# Side-chain replacements in a minibinder against a Veillonella nucleotidyl transferase domain protein

The starting design is an 89-residue minibinder that lays its first helix across the target, a polymerase nucleotidyl transferase domain-containing protein from Veillonella, with its second helix touching at one edge.

Target sequence: MDLLKKYKNNHIIEKLIENIFLYSRFNNVYLFGSILSNVKINISDIDMLLIYDLFTNDIVHSVDNIKAKLKDITGHEIHLTVLSISELNELRFLEKLNSKYLKIK

Starting binder: MDEEERIARMLKFRAENIFQAALRILGLEGLEFEMEERRHGDNYIFIFKYKETGETITVTITSEDVDEQLREARPEIEEFLEEILRRRR

Structure prediction before any mutation:
């Protein structure tokens, strides 16, 4: 699938990818929601899904840091959904997004 | 931070994220909810309140079986939210 090529001129998505080191504590990172819309609109919030394997207190601190730094970098509020690998699968979260997500890590 | 506060923060974090994920899946992200945290003995209690109607769902977790208890809470959260969705149709 060529979704990264579709979004190559989106400066917000490029900033999220350029800051991939912020997500080092997470196994996977996805974008979803209005940031992926082709409709010409102003984005109010950036929806991100962060997936971890084993919970540690570092996960909570990392989430706080990601939210604060990405708000500074993008100028948008960051809405983070944070799930373990097993929670992601049990909820079938990605399946219920109907391919309307972009994996950036 | 002491161990009890660390556990409470971890349980609050995980409960809130499961609730938010369920909201997103059902398309209810735009609805306003509050979360109240209580503790009773070894039970960590998280009460999610729908602000429009005052309806609540309570998630009670102990630190010993967090993954199992959250797994068991998920369908109850989904049923609570589905009832709200049904009334809005």
């Amino acid at each position: 699938m060529d979704l990264l090529k579709k979004y190559k001129n989106n400066h917000i998505i490029e900033k999220l990818i350029e800051n991939i080191f912020l997500y080092s504590r997470f196994n996977n990172v996805y974008l979803f929601g209005s940031i992926l819309s082709n409709v010409k609109i102003n984005i109010s919030d950036i929806d991100m899904l962060l997936i971890y394997d084993l919970f540690t207190n570092d996960i909570v601190h990392s989430v706080d840091n990601i939210k604060a730094k990405l708000k500074d970098i993008t100028g948008h509020e960051i809405h983070l959904t944070v799930l373990s690998i097993s929670e992601l699968n049990e909820l079938r979260f990605l399946e219920k997004l109907n391919s309307k997500y972009l994996k950036i890590k | 931070m002491d161990e009890e506060e660390r556990i409470a923060r971890m349980l609050k974090f995980r409960a809130e994220n499961i609730f938010q994920a369920a909201l997103r899946i059902l398309g209810l992200e735009g609805l306003e909810f509050e979360m109240e945290e209580r503790r009773h003995g070894d039970n960590y209690i998280f009460i999610f309140k729908y602000k429009e109607t005052g309806e609540t769902i309570t998630v009670t977790i102990t630190s010993e079986d967090v993954d199992e208890q959250l797994r068991e809470a998920r369908p109850e959260i989904e049923e609570f939210l589905e009832e709200i969705l049904r009334r809005r149709r």

Along helix 1, the binder's R6, R9 and M10 rest on target N57, V60 and F55, respectively. Binder F13 sits in a hydrophobic patch formed by F55, I59, V60, V63 and V82, and binder N17 hydrogen-bonds to the backbone of V82 in a target strand. The binder's R14 forms a salt bridge with target E87, against which I18 also packs. Further on, binder A21, R24 and I25 surround target F93, with R24 reaching across to pair with D47. From helix 2, R71 and R74 meet the target helix that carries E90 and L91.

All structures and binding outcomes here are computational estimates, and none has been measured. Each mutant is built on, and compared with, the best design so far, which I call the reference. Replacements are always in the binder.

1. M10E is predicted to be beneficial. Like the methionine, the glutamate on helix 1 lies against target F55, presumably through the aliphatic part of its side chain, while binder R6 loses its contact with target N57. No new salt bridge appears, so the contacts do not explain the gain. This mutant becomes the reference.

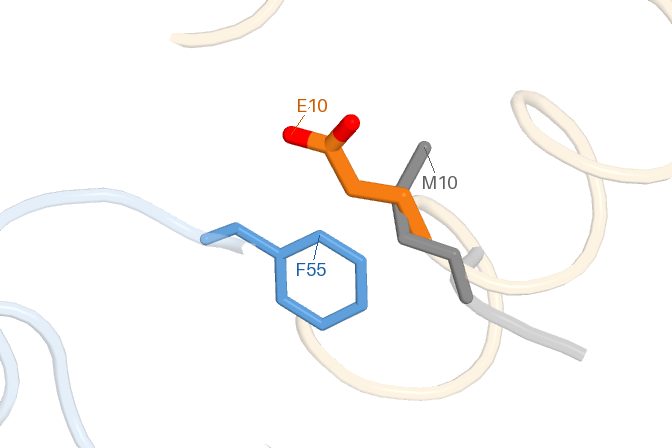
M10E beside target F55, with the old side chain in gray, the new one in orange and target residues in blue. Here and below, any dashes link polar atoms that lie close in one sampled model; some don't hold up in repeat predictions, and the text doesn't count them.

2. F13V is predicted to bind far worse, and the complex can no longer be modelled with confidence. The phenylalanine reaches from helix 1 to target F55, I59, V60, V63 and V82. Valine is also hydrophobic, but it is short and branches close to the backbone, so it probably leaves much of that patch unfilled. The reference keeps F13.

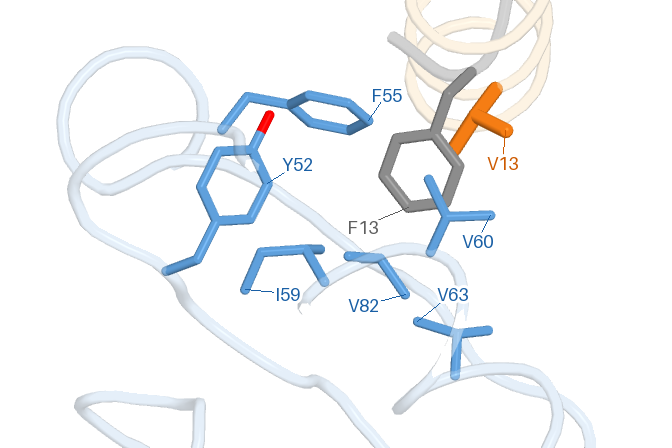
F13V with target Y52, F55, I59, V60, V63 and V82.

3. E10K+R74K ranks much lower and is dropped. The contacts hardly register the change: K10 still lies on target F55, and K74 on helix 2, like the arginine, packs against target E90 and L91 and hydrogen-bonds to the E90 backbone. Reversing the charge at position 10 could be costly, but the two replacements cannot be separated here.

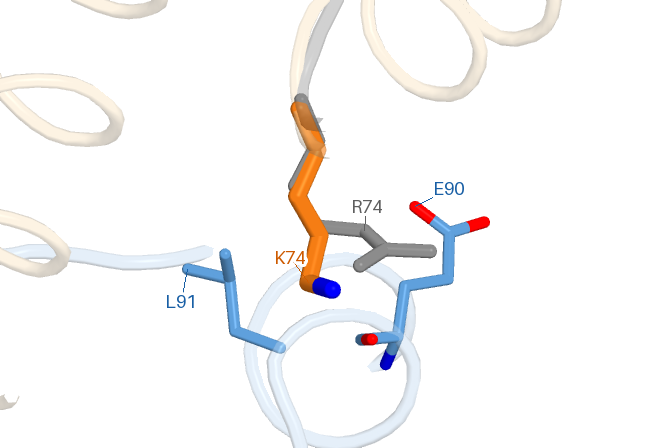
R74K beside target E90 and L91.

4. With R14K+I25M, predicted affinity is lower. Lysine keeps the charge at position 14 but loses the salt bridge to target E87, only grazing that residue, Y52 and F55. Near the end of helix 1, M25 retains the isoleucine's contacts with target F93 and K96 and adds L91. Elsewhere, binder F13 reaches target Y52, binder R74 pairs with target E90, and binder D67 comes close to the like-charged E87. Losing the arginine's salt bridge is a plausible cost, though the methionine may contribute. Neither is kept.

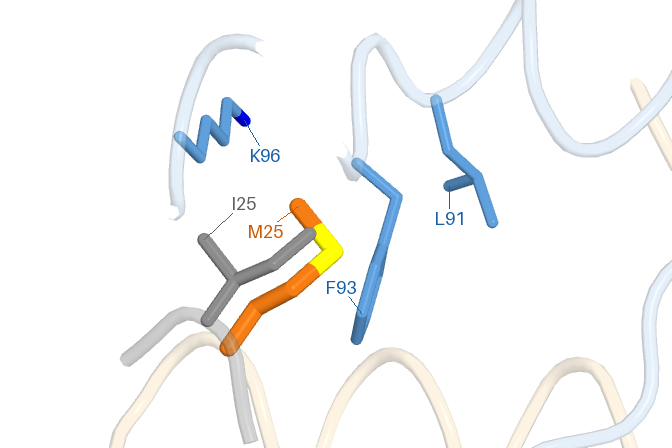
I25M among target L91, F93 and K96.

5. F13W+R14E is predicted to be strongly deleterious. No reliable binding geometry emerges, so I can only reason from the old contacts. Tryptophan may be too bulky for the patch that holds binder F13, and glutamate puts a negative charge where R14 paired with target E87. Either could be enough, and the reference stands.

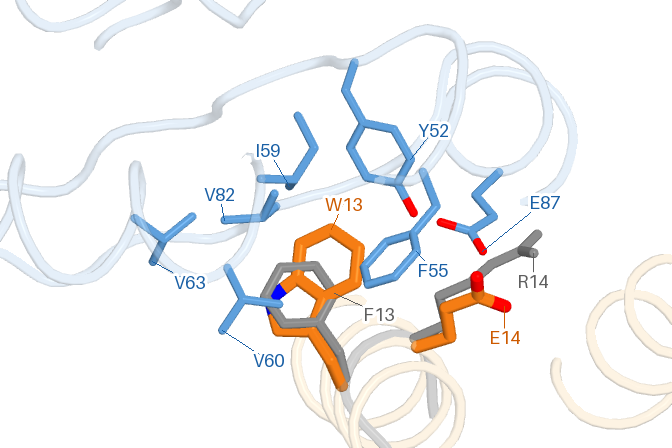
F13W+R14E laid onto the earlier design's pose, with target Y52, F55, I59, V60, V63, V82 and E87.

6. R24N is predicted to bind better. In the reference, this helix 1 arginine packs on target F93 and forms a salt bridge with D47. Asparagine gives up that pairing, but keeps F93, packs against F32 and hydrogen-bonds to T81 on the target strand. A short amide fitted close to the surface seems to be worth more here than a long, flexible side chain in an ion pair. N24 is carried forward.

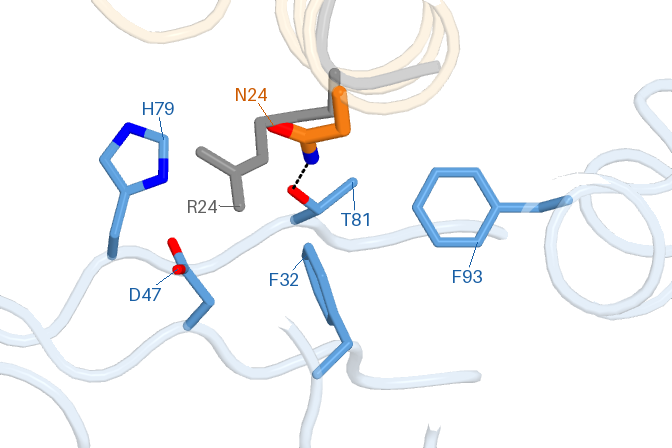
R24N with target F32, D47, H79, T81 and F93.

7. F13A+I18L ranks far lower, with no dependable model of the complex. Alanine removes the ring that filled the hydrophobic patch, while leucine reshapes the helix 1 side chain that rested on target E87. Given the result with valine at position 13, I suspect the alanine, although I18L is not tested alone. Both are discarded.

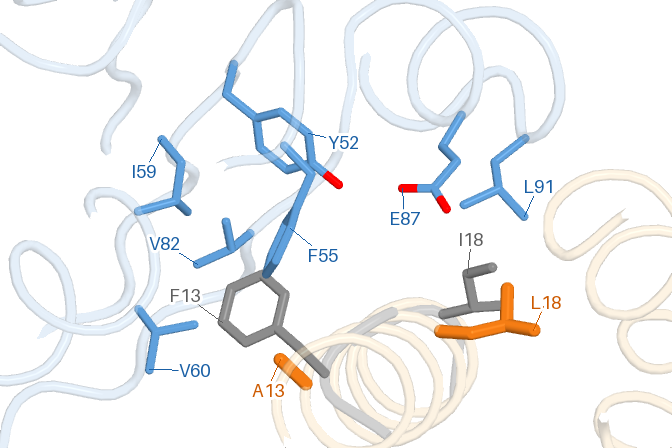
F13A+I18L with target Y52, F55, I59, V60, V82, E87 and L91.

8. R38K is predicted to be neutral. The position is on the binder's first strand, where neither arginine nor lysine makes a lasting contact with the target. Little would be expected from conserving a charge away from the interface, and the reference retains R38.

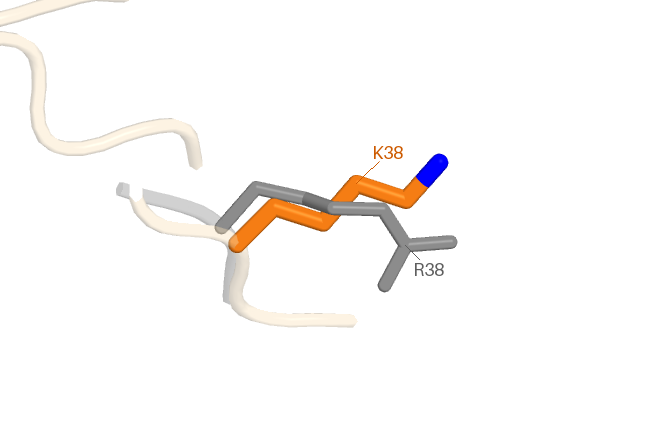
R38K, with no target residue close enough to be drawn.

9. Predicted affinity is much lower for N17A+R71M. The asparagine packs on target V82 and hydrogen-bonds to its backbone, whereas alanine merely brushes V82 and L83. On helix 2, M71 still packs against target E90 but cannot form the arginine's salt bridge. Binder I18 picks up target L91, and D67 again approaches target E87. Two polar links go at once, and the backbone bond may matter particularly because it could fix the helix's position along the strand. The mutant is set aside.

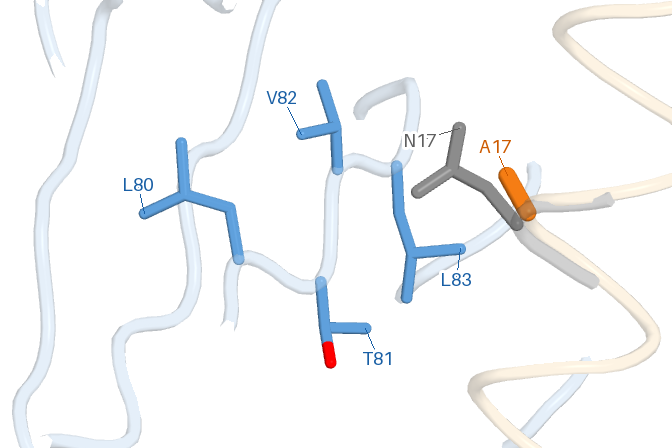
N17A beside target L80, T81, V82 and L83.

10. Y44H ranks about level with the reference. Both rings, on the binder's second strand, stay out of steady contact with the target. Binder R9 settles against target V60 in this model, with no evident benefit, and Y44 stays.

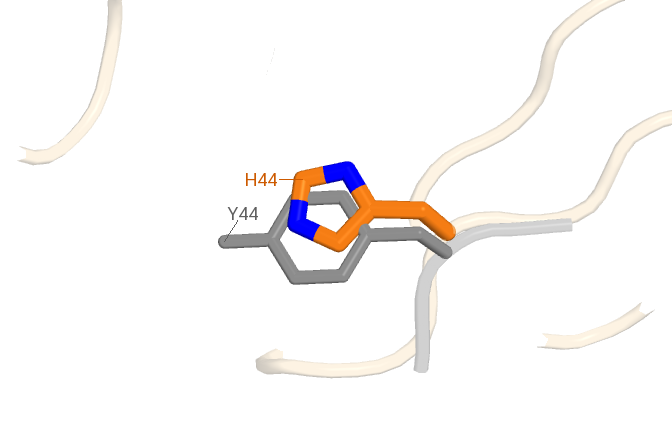
Y44H, with no target residue near enough to show.

11. A21V is predicted to bind far worse, leaving the binder without a convincing placement. The alanine's methyl group points from helix 1 onto target L83 and F93. The fit there is presumably tight enough that a branched side chain pushes the helix away, despite the hydrophobic surroundings. A21 is retained.

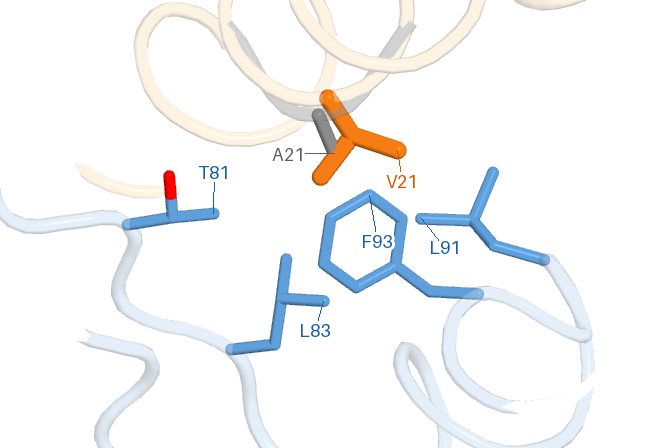
A21V with target T81, L83, L91 and F93.

12. E10H+I18V is predicted to be deleterious. Histidine still packs on target F55 but lacks the glutamate's negative charge, and the shorter V18 all but loses the isoleucine's contact with target E87. Binder R9 meets target V60, and D67 lies near target E87. Either replacement could be responsible, and neither is adopted. Every residue tried at position 10 touches F55, so that contact alone does not distinguish them.

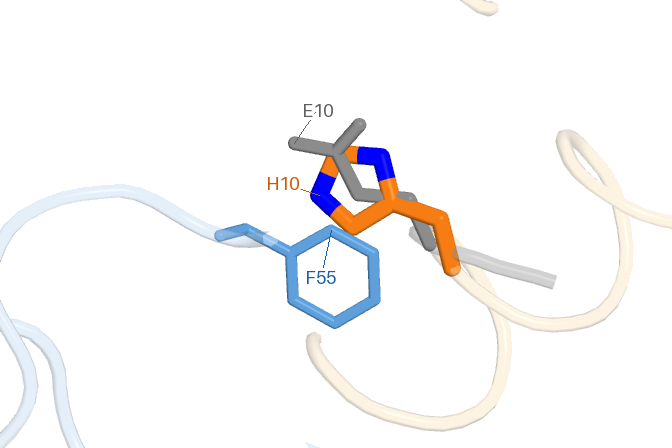
E10H beside target F55.

13. Q20N+R74Y leaves predicted affinity essentially unchanged. On helix 1, Q20 only skims target T81, whereas N20 hydrogen-bonds to T81 and to the L80 backbone. On helix 2, tyrosine keeps the arginine's packing on target L91 but loses E90. Binder I18 shifts from target E87 to L91, and I25 reaches target L97. Gains and losses may cancel. Binder D67 is near E87 here too, so that proximity need not bring a lower rank. The reference remains as it was.

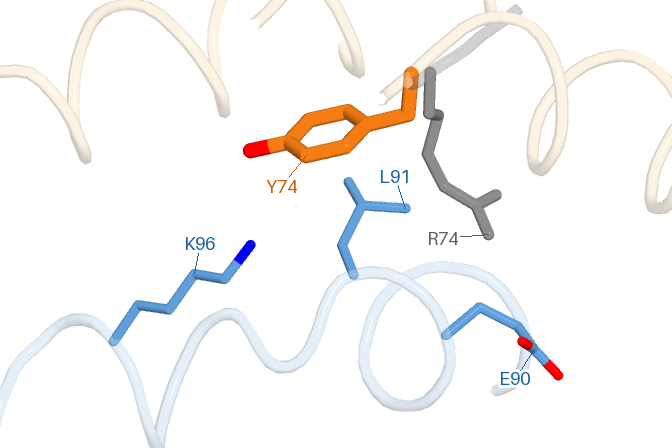
R74Y with target E90, L91 and K96.

14. R71K is predicted to be neutral and is not taken up. The lysine on helix 2 packs on target E90 without the arginine's salt bridge. That ion pair therefore seems to contribute little, which points toward N17A as the larger cost in mutant 9, although methionine also removes the charge.

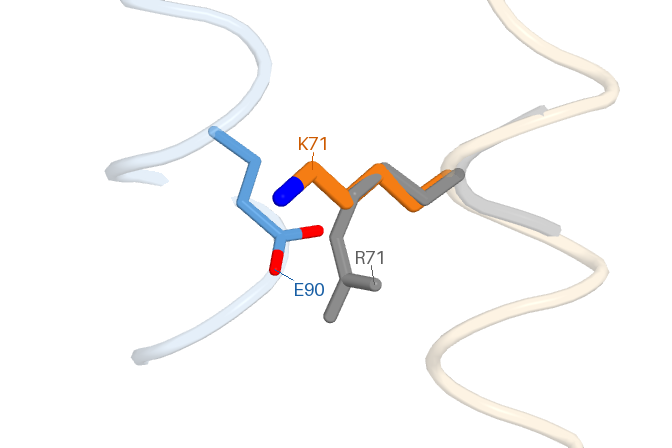
R71K beside target E90.

15. Q20K+I57V ranks higher. Where glutamine hardly reached target T81, the longer lysine donates a hydrogen bond to the backbone of target L80. Binder position 57, on the third strand, has no stable target contact as either isoleucine or valine. The new bond is the visible candidate, but N20 also reached this backbone in a mutant with no net gain, and V57 could act through the binder's fold. Both replacements enter the reference.

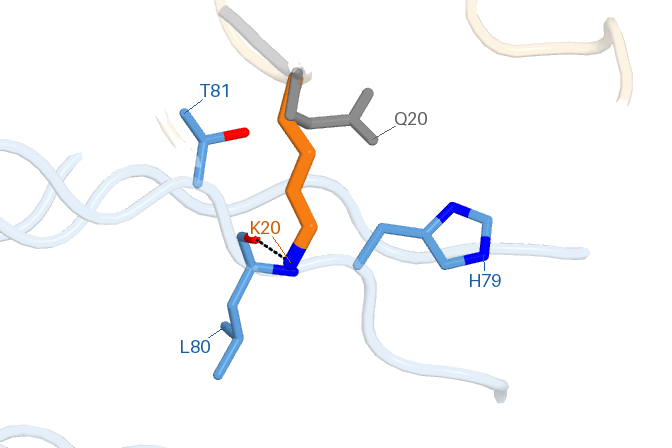
Q20K beside target H79, L80 and T81.

16. R6K+R74I is predicted to bind better. Early in helix 1, position 6 stays only marginally in touch with target N57. I74 gives up the arginine's hydrogen bond to the target E90 backbone but still packs on E90 and L91, a surface that may suit a compact hydrophobic side chain. Binder R14 now also hydrogen-bonds to target Y52 and packs on F55, and K20 packs on target T81, while R71 loses its salt bridge with E90. The gain may come from this wider resettling, and it belongs to the pair. Both are carried forward.

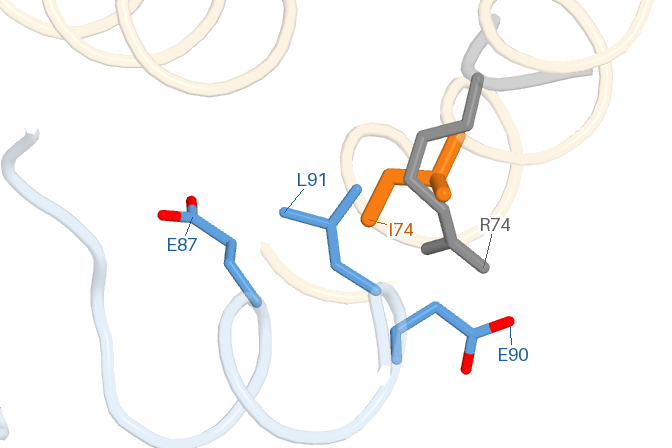
R74I with target E87, E90 and L91.

17. For R14H+L70Y, predicted affinity is lower. H14 hydrogen-bonds to target Y52 and E87 and packs on E87, but loses the arginine's salt bridge and its packing on F55. On helix 2, Y70 is as marginal a contact for target E87 as the leucine was. Binder F13 gains target Y52, while I25 loses target L91. A shorter, mostly uncharged histidine is probably a poorer partner for E87, though the tyrosine may share the cost. The reference is kept.

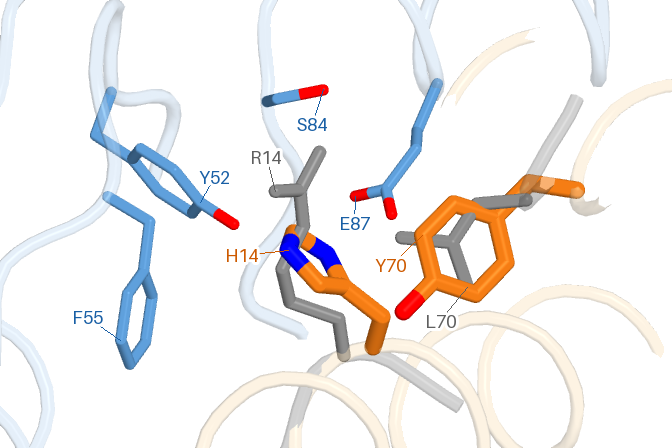
R14H+L70Y with target Y52, F55, S84 and E87.

The best design overall is mutant 16, which carries R6K+M10E+Q20K+R24N+I57V+R74I. It is predicted to bind far better than the starting design, and its interface is modelled with confidence. In that model, helix 2 also contributes a hydrogen bond from R71 to target S86 and a salt bridge from E78 to target K96.

Final binder: MDEEEKIARELKFRAENIFKAALNILGLEGLEFEMEERRHGDNYIFIFKYKETGETVTVTITSEDVDEQLREAIPEIEEFLEEILRRRR

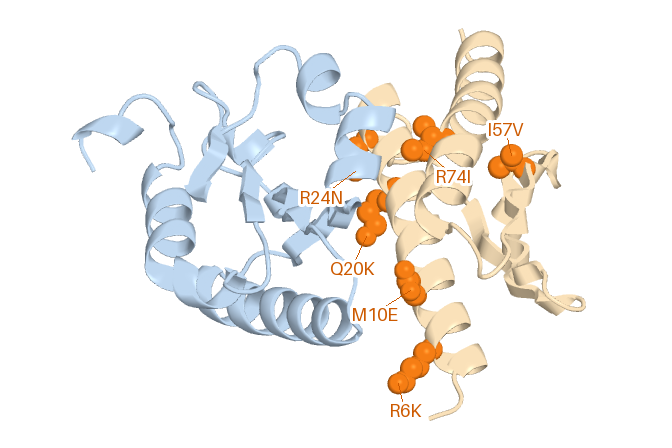
The whole final complex, with the target in pale blue, the binder in pale orange and the side chains that differ from the start as orange spheres.

For this target, the predictions favor a helix whose side chains closely match the surface in size. The clearest needs are phenylalanine at binder position 13, filling the patch of target F55, I59, V60, V63 and V82, and a residue as small as alanine at 21, against target L83 and F93. Along the target's L80–V82 strand, they favor hydrogen-bonding side chains: asparagine at 24 and, on evidence from paired replacements, asparagine at 17 and lysine at 20. Arginine at 14 appears best suited to span target Y52, F55 and E87, and glutamate is preferred at 10, for reasons the contacts leave open. Isoleucines at 18, 25 and 74 cover the target surface from E87 to K96, though none is tested alone.

The predictions argue against shrinking position 13 or enlarging 21, and more tentatively against tryptophan at 13, replacing R14, removing the amide at 17 or putting lysine at 10. Salt bridges need not all be preserved: those from binder positions 24 and 71 are lost with no predicted penalty, and the replacements at strand positions 38 and 44 make little difference.